A nanobody against a RidA superfamily protein

The starting design is a nanobody that sits against a helical stretch of its target and reaches a neighbouring loop with CDR3. The target is a RidA/YER057c/UK114 superfamily protein from unclassified Deltaproteobacteria, possibly one domain of it. All structures and outcomes here come from computation, with nothing measured in a laboratory.

Target sequence: MKLQILETQGVTKPQGLYNHAISVSAGRMLYIAGQVAIDENNQLIGSGDFNAQMDQVFKNLGNILANADAGFDSVVKFTTYLTRSQDLSAFYEKRAEIFADIYRDGRYPINTLVVIDQLAREEWLIEIEAVAALP

Starting nanobody: QVQLQESGGGLVQAGGSLRLSCAASGSISDFDLMGWYRQAPGKQRELLASILSDGKKSYADSVKDRFTISRDNAKNTVYLQINSLKPEDTAVYYCNSFKLYTSDDYVIYWGQGTQVTVSS

The two are predicted to dock like this:
């Protein structure tokens, strides 16, 4: 498996915890459905609490990756959906905390982040889907 | 490049009020979002209130009846009025500022905090 961060010209230089593009030569691709703050018992975790919901979403993603004998270092792309613009700075702050333990060498996944009107349920504040590359 | 300094904390009896100020060294109109947080000993930092550049405000459920965020662009200051204070509101209160340049390029500046202590 080869995972290479693409050096880019003609676009801005990334200054956050992301890269513009990743080129992947993989044996398998793992497509992970969007995760919300619902635990294994179908219970909402962190009602009204953005940080608690984000923690649960990452817990769910980590568990799915572990079931594929993988970790977050296999993720090539996140797509992130928020429902409130006021949660943007909290998202980036908590992502920096989470990524500090995972991506120590600056090999961050690519990301798309959008703020939308509502997820499928009003109480869901964040949803993240992911694509990972496996041998 | 931007420095934020909180002030207005102190000791107050339960039921009292304080007005916290967050003074910026630069223009606050350049940020997309300004926010107030608090952190009690041994607890995670909690988002309390935020204000968008267009004036839209948001509050945590725990404080939405007692706290009011506001901004004064001419003074480059964001305020948090904290009323009906309870001992559980005792914490260090922080402000921050947020600017988004692209979908994933951002800056966050934090103040150093101001202590609020609520006596019973």
């Amino acid at each position: 498996m080869k995972l290479q961060i693409l050096e880019t010209q003609g676009v801005t230089k990334p200054q956050g915890l992301y890269n513009h593009a990743i080129s992947v030569s993989a044996g398998r691709m793992l497509y992970i459905a969007g995760q919300v703050a619902i635990d294994e018992n179908n219970q909402l975790i962190g009602s009204g609490d953005f940080n608690a919901q984000m923690d649960q979403v990452f817990k769910n993603l980590g568990n799915i990756l572990a079931n594929a004998d993988a970790g977050f270092d296999s993720v090539v792309k996140f797509t992130t959906y928020l429902t409130r613009s006021q949660d943007l700075s909290a998202f980036y702050e908590k992502r920096a905390e989470i990524f500090a333990d995972i991506y120590r060498d600056g090999r961050y996944p690519i990301n798309t982040l959008v703020v939308i009107d509502q997820l499928a349920r009003e109480e869901w504040l964040i949803e993240i889907e992911a694509v990972a590359a496996l041998p | 490049q931007v420095q934020l300094q909180e002030s207005g904390g102190g000791l107050v009896q339960a039921g009292g009020s304080l007005r916290l100020s967050c003074a910026a060294s630069g223009s606050i109109s350049d940020f997309d979002l300004m926010g107030w947080y608090r952190q009690a000993p041994g607890k995670q930092r909690e988002l309390l209130a935020s204000i968008l550049s267009d004036g839209k405000k948001s509050y945590a459920d725990s404080v939405k009846d007692r706290f009011t965020i506001s901004r004064d662009n001419a003074k480059n200051t964001v305020y948090l009025q904290i009323n009906s204070l309870k001992p559980e509101d005792t914490a260090v209160y922080y402000c921050n500022s947020f600017k988004l340049y692209t979908s994933d390029d951002y800056v966050i500046y934090w103040g150093q905090g101001t202590q609020v202590t609520v006596s019973s």

Numbering runs sequentially along each chain, without an antibody scheme. The binder's CDR1 and CDR2 rest around target Q86, CDR3 gathers around target Y92, and framework R45 forms a salt bridge with target E93. Every substitution is in the binder, and each mutant is compared with the incumbent, the best design so far.

Problem. What follows from S50H, F98M, L100M and D105H? Framework-adjacent S50, in CDR2, grazes target Q86. In CDR3, F98 packs against target L88, S89 and Y92, L100 touches that same tyrosine, and D105 hydrogen-bonds to target Y18 and the backbone of Q15 and G16.

Solution. The mutant ranks far lower, with no reliable pose from which to read contacts. Histidine may fit the target loop poorly, but the blame cannot be assigned to one substitution.

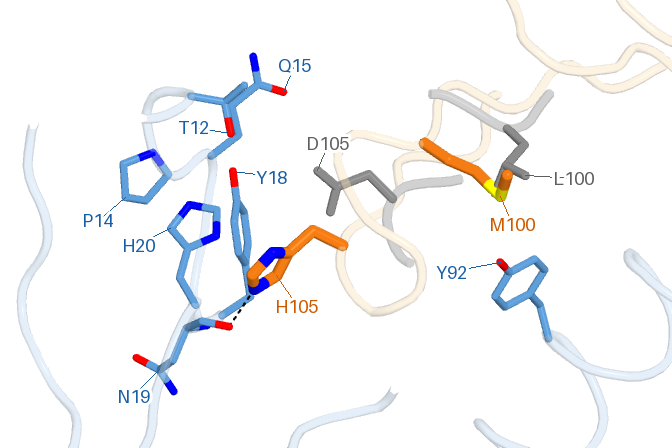
D105H and L100M near target Q15, Y18 and Y92, with old side chains gray, new ones orange and target residues blue. Dashes in these pictures mark polar contacts in a single prediction; the text goes by what most predictions agree on, which may be fewer bonds.

Problem. How do S50N, S103D, D105L and Y106H fare? Besides the contacts of S50 and D105, these involve two CDR3 links to target Y92: a backbone hydrogen bond from S103 and packing by Y106.

Solution. A large loss is predicted, and the placement is uncertain. Leucine's side chain cannot hydrogen-bond to the target loop, which may contribute.

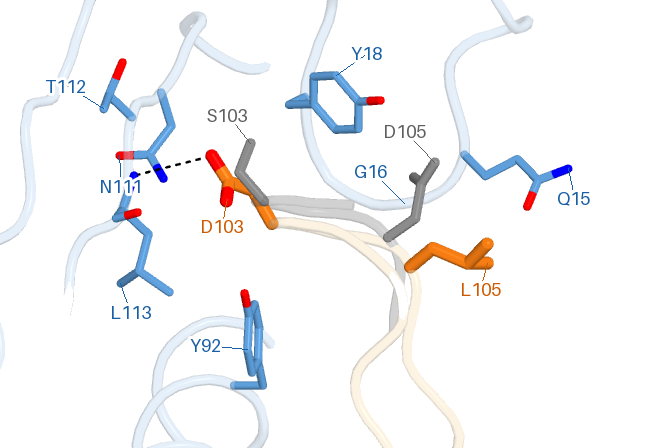
D105L and S103D with target Q15, Y18, Y92 and N111.

Problem. What about L52F, D105G, Y106N and I108V? L52 in CDR2 rests on target S85, and I108 in CDR3 on target E93. D105 holds the target loop while Y106 covers target Y92.

Solution. The set is expected to hurt badly, and no dependable pose emerges. Shrinking three CDR3 side chains plausibly removes too much contact surface.

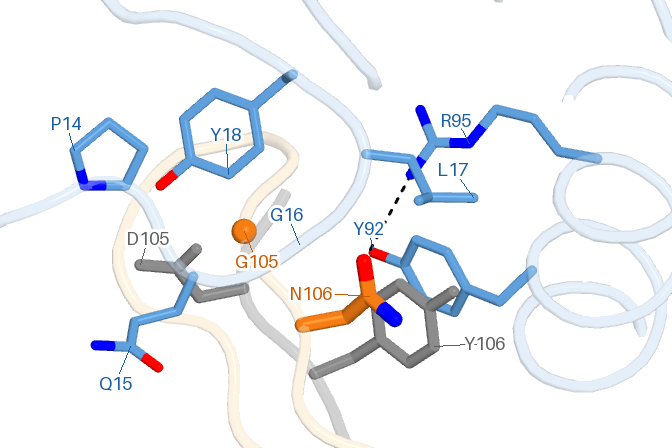
D105G and Y106N beside target Q15, Y18 and Y92.

Problem. Suppose F98W, L100E and Y106H are combined. All three original side chains pack against target Y92. What happens?

Solution. This mutant falls far below the incumbent, without a trustworthy pose. Tryptophan may crowd the patch, and glutamate brings charge to a position that supplied nonpolar packing.

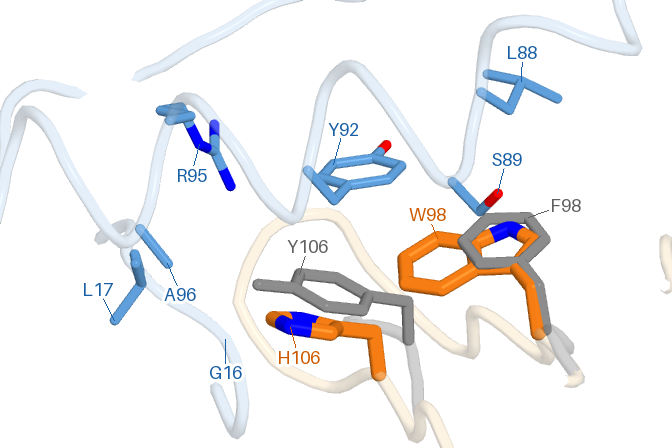
F98W and Y106H laid onto the earlier pose, with target L88, S89 and Y92.

Problem. Where do S50N, S103L, D105I and I108R lead? The original residues meet target Q86, Y92, the Q15 loop and E93, respectively.

Solution. They lead to a large predicted loss and an unresolved interface. Arginine could in principle pair with target E93, but any benefit is invisible in a mutant that also strips the polar group from position 105.

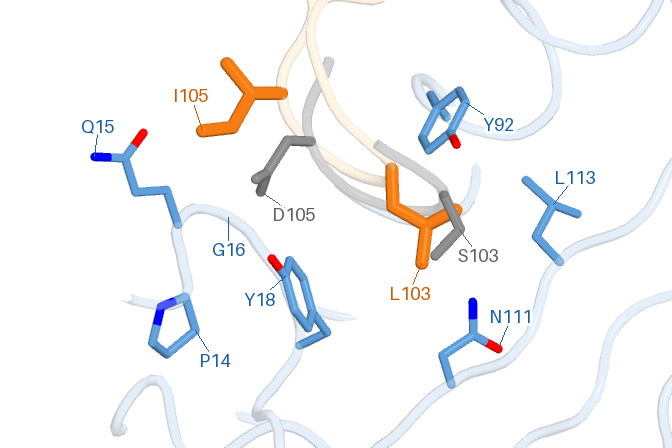
D105I and S103L near target Q15, Y18, Y92 and L113.

Problem. What is the effect of S103M, D104S and Y106A? S103 and Y106 contact target Y92. D104, in CDR3, packs on target Y18, forms a salt bridge with R95 and hydrogen-bonds to N111.

Solution. The ranking drops steeply, and the pose is in doubt. Serine cannot make the salt bridge and alanine has no ring to pack, so either loss could matter.

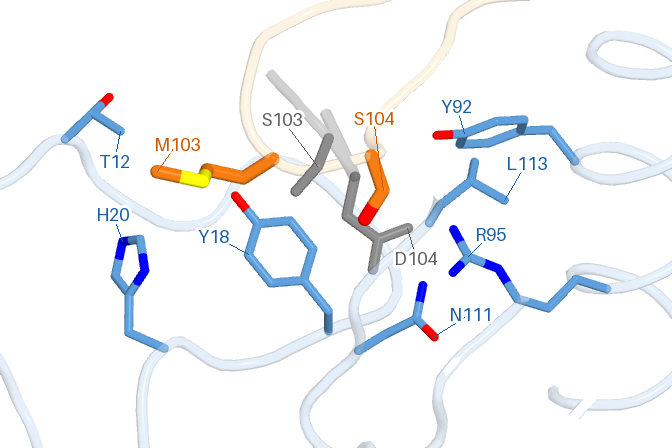
D104S and S103M with target Y18, Y92, R95 and N111.

Problem. Next come L33S, S50Q, D105H and I108N. L33 in CDR1 lies against target Q86 and S89, while the others touch target Q86, the Q15 loop and E93. How does the mutant compare?

Solution. It ranks much lower and cannot be placed reliably. Two hydrophobic side chains become smaller and polar, perhaps weakening the packing along the target's helical stretch.

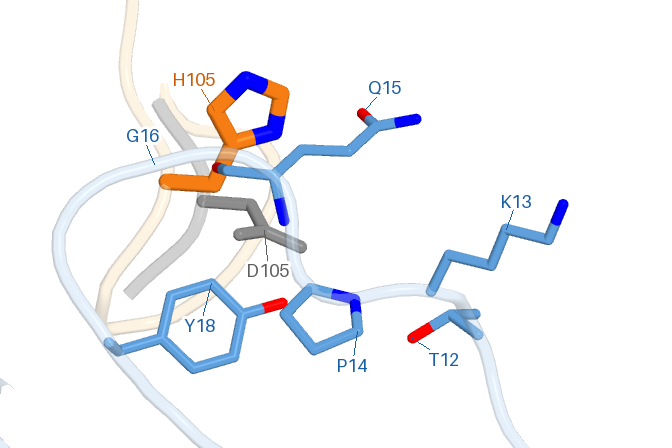
D105H beside target Q15, G16 and Y18.

Problem. What do L52P, F98Y, D104G and I108V do? They alter the residues on target S85, the L88 and Y92 patch, R95 and E93, respectively.

Solution. They are expected to hurt greatly, leaving no credible pose. Glycine forfeits the salt bridge, and proline may distort CDR2.

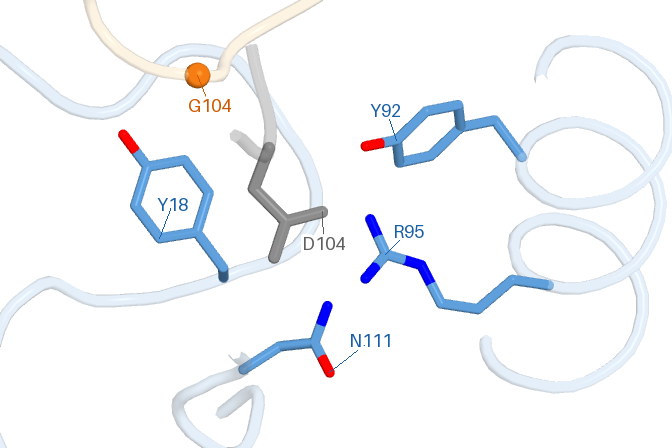
D104G laid onto the earlier pose, with target Y18, R95 and N111.

Problem. And L33F, S50A, F98M and S103I? L33 and S50 sit by target Q86, while F98 and S103 meet target Y92.

Solution. The predicted loss is plain, though smaller than the preceding ones. The pose is again uncertain. Keeping D104, D105 and Y106 together may limit the damage, but no contacts confirm this.

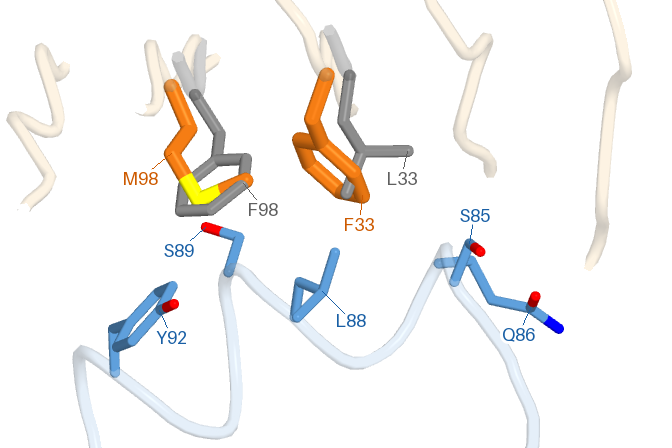
F98M and L33F near target Q86, L88, S89 and Y92.

Problem. What comes of S50N, L100A, S103Y and D105Q? S50 brushes target Q86, L100 and S103 contact target Y92, and D105 bonds to the target loop.

Solution. The mutant ranks far lower, with no settled placement. Alanine offers less packing surface, and tyrosine may be too bulky where serine sat.

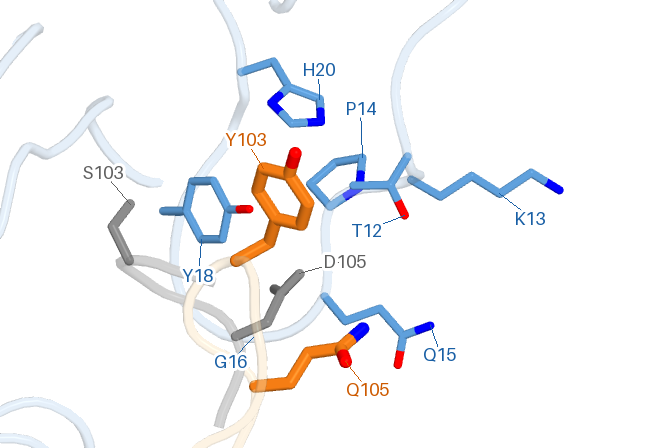
D105Q and S103Y with target K13, Q15 and Y18.

Problem. Consider L33Y, S103Y, Y106F and I108F, at positions touching target Q86, S89, Y92 and E93. How does this aromatic set perform?

Solution. A heavy loss is predicted, and the interface is undefined. Three added rings may overcrowd it. The mild Y106F cannot be judged separately.

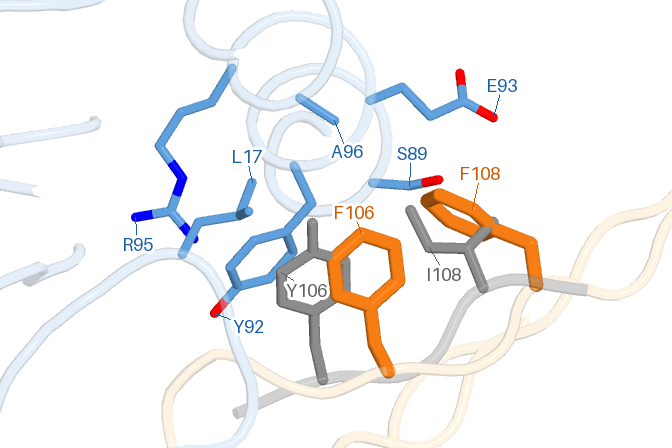
Y106F and I108F near target S89, Y92 and E93.

Problem. What happens with D30S, D104Q and D105G? D30 in CDR1 has no lasting target contact, whereas D104 and D105 engage target R95 and the Q15 loop.

Solution. The mutant lands far behind, with no reliable pose. Glutamine can still hydrogen-bond but lacks the charge to pair with target R95, and glycine offers the loop no side chain. Both are plausible causes.

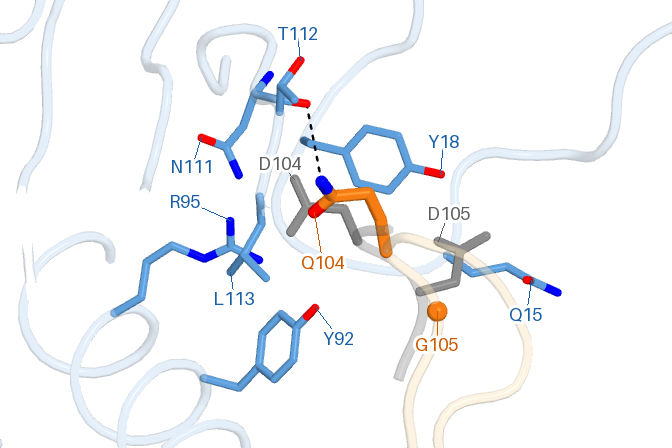
D104Q and D105G with target Q15, Y18, R95 and N111.

Problem. How do S58K, F98D, S103Y and D105Q compare? S58 in CDR2 packs against target Q86, F98 and S103 meet target Y92, and D105 meets the target loop.

Solution. They are expected to hurt severely, and the pose is unresolved. Burying aspartate against target L88 and Y92 would probably be costly.

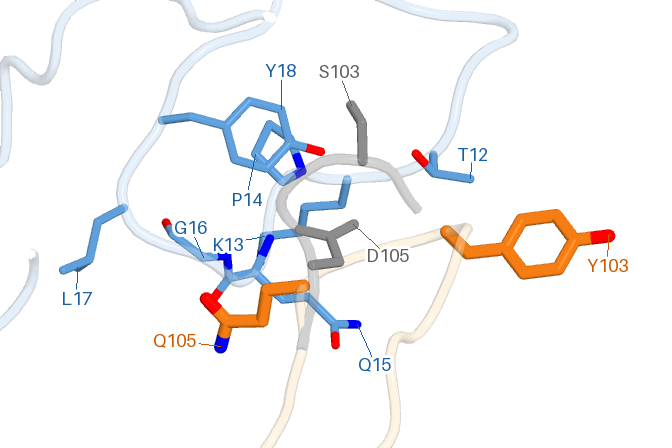
D105Q and S103Y laid onto the earlier pose, with target Q15, G16 and Y18.

Problem. What of L52I, D105E and Y106N? The originals contact target S85, the Q15 loop and Y92, respectively.

Solution. This is a large predicted loss, without a dependable pose. Glutamate keeps the charge but may be too long for the loop, while asparagine gives up the ring against target Y92. The starting design is still the incumbent.

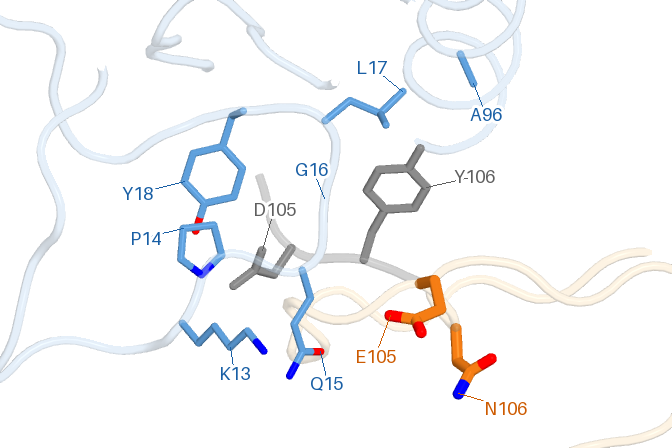
D105E and Y106N laid onto the earlier pose, with target Q15, G16 and Y18.

Problem. What results from K57I, F98L, D104E and D105N? K57 in CDR2 makes no steady target contact. F98 covers target L88, S89 and Y92, D104 pairs with target R95, and D105 bonds to the target loop.

Solution. The mutant ranks far higher and becomes the incumbent, carrying all four substitutions forward. I57 stays clear of the target. L98 keeps target L88 and Y92 but loses S89. E104 retains its predecessor's contacts and also packs on target N111. N105 packs on target Q15 without the former hydrogen bonds. Elsewhere, framework L47 gains target Q86, S103 gains target L113, and I108 gains target Y92.

A smaller hydrophobe and a longer acid may let CDR3 settle more closely while preserving the salt bridge. No substitution is isolated, however, and the contacts show no advantage for N105 itself.

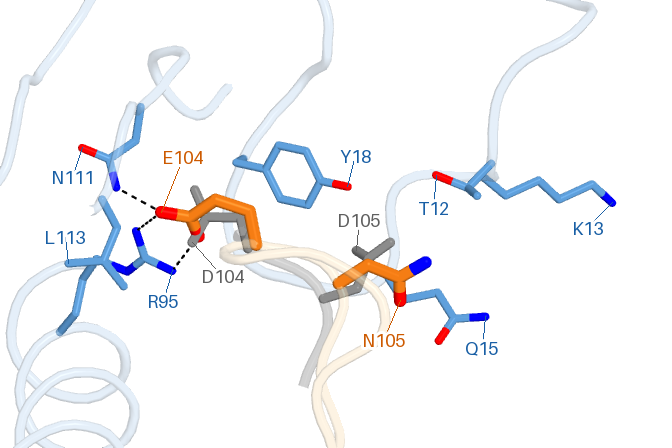
D104E and D105N with target Q15, Y18, R95 and N111.

Problem. On this incumbent, what do S58D, V107E and I108M do? S58 packs on target Q86, V107 in CDR3 has no steady target contact, and I108 lies across target S89, Y92 and E93.

Solution. They give a clear predicted gain, and all three are kept. D58 and M108 retain the same partners, and E107 makes no steady contact. New hydrogen bonds join framework Q44 to target K94, N96 to target S89, and N105 to target T12, while E104 loses its packing on target N111. Flexible methionine may allow a small adjustment of the pose, but the substituted residues' own contacts do not explain the gain.

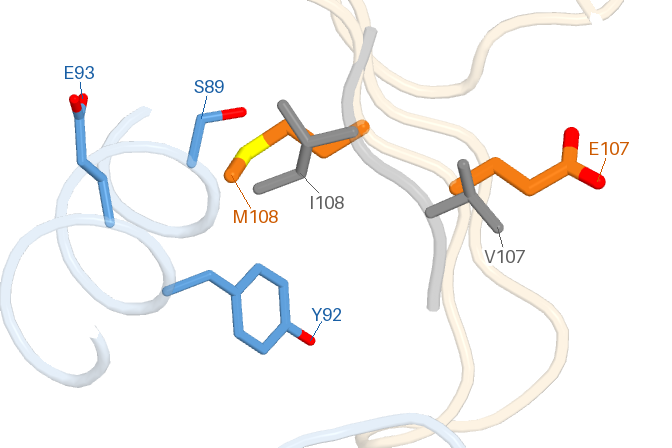
I108M and V107E with target S89, Y92 and E93.

This last mutant is the best overall, ranking far above the start with a confidently predicted interface. It carries K57I, S58D, F98L, D104E, D105N, V107E and I108M.

Final nanobody: QVQLQESGGGLVQAGGSLRLSCAASGSISDFDLMGWYRQAPGKQRELLASILSDGKIDYADSVKDRFTISRDNAKNTVYLQINSLKPEDTAVYYCNSLKLYTSENYEMYWGQGTQVTVSS

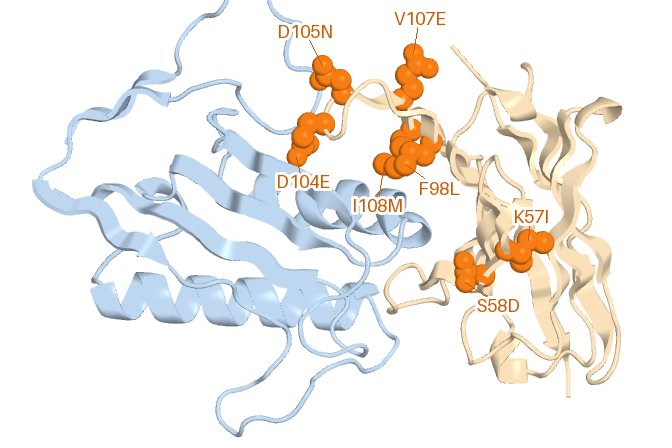
The final complex, with the target pale blue, the binder pale orange and side chains that differ from the start as orange spheres.

The predictions favor a binder that surrounds target Y92 with packing side chains, here L98, L100, Y106 and M108, plus a backbone hydrogen bond from S103. They favor an acid at binder position 104 to pair with target R95 and hydrogen-bond to N111. At 105 they favor a short polar side chain: in the final model, N105 bonds to target T12, Y18 and the backbone of K13 and Q15. Binder L33, L47 and D58 cover target Q86, while framework Q44 and R45 add polar links to target K94 and E93.

The changes to avoid appear to be removing the charge at 104, placing bulky or nonpolar residues at 103 or 105, introducing charge at 98 or 100, and shrinking Y106. Each warning is an inference from mutants with several substitutions and uncertain poses.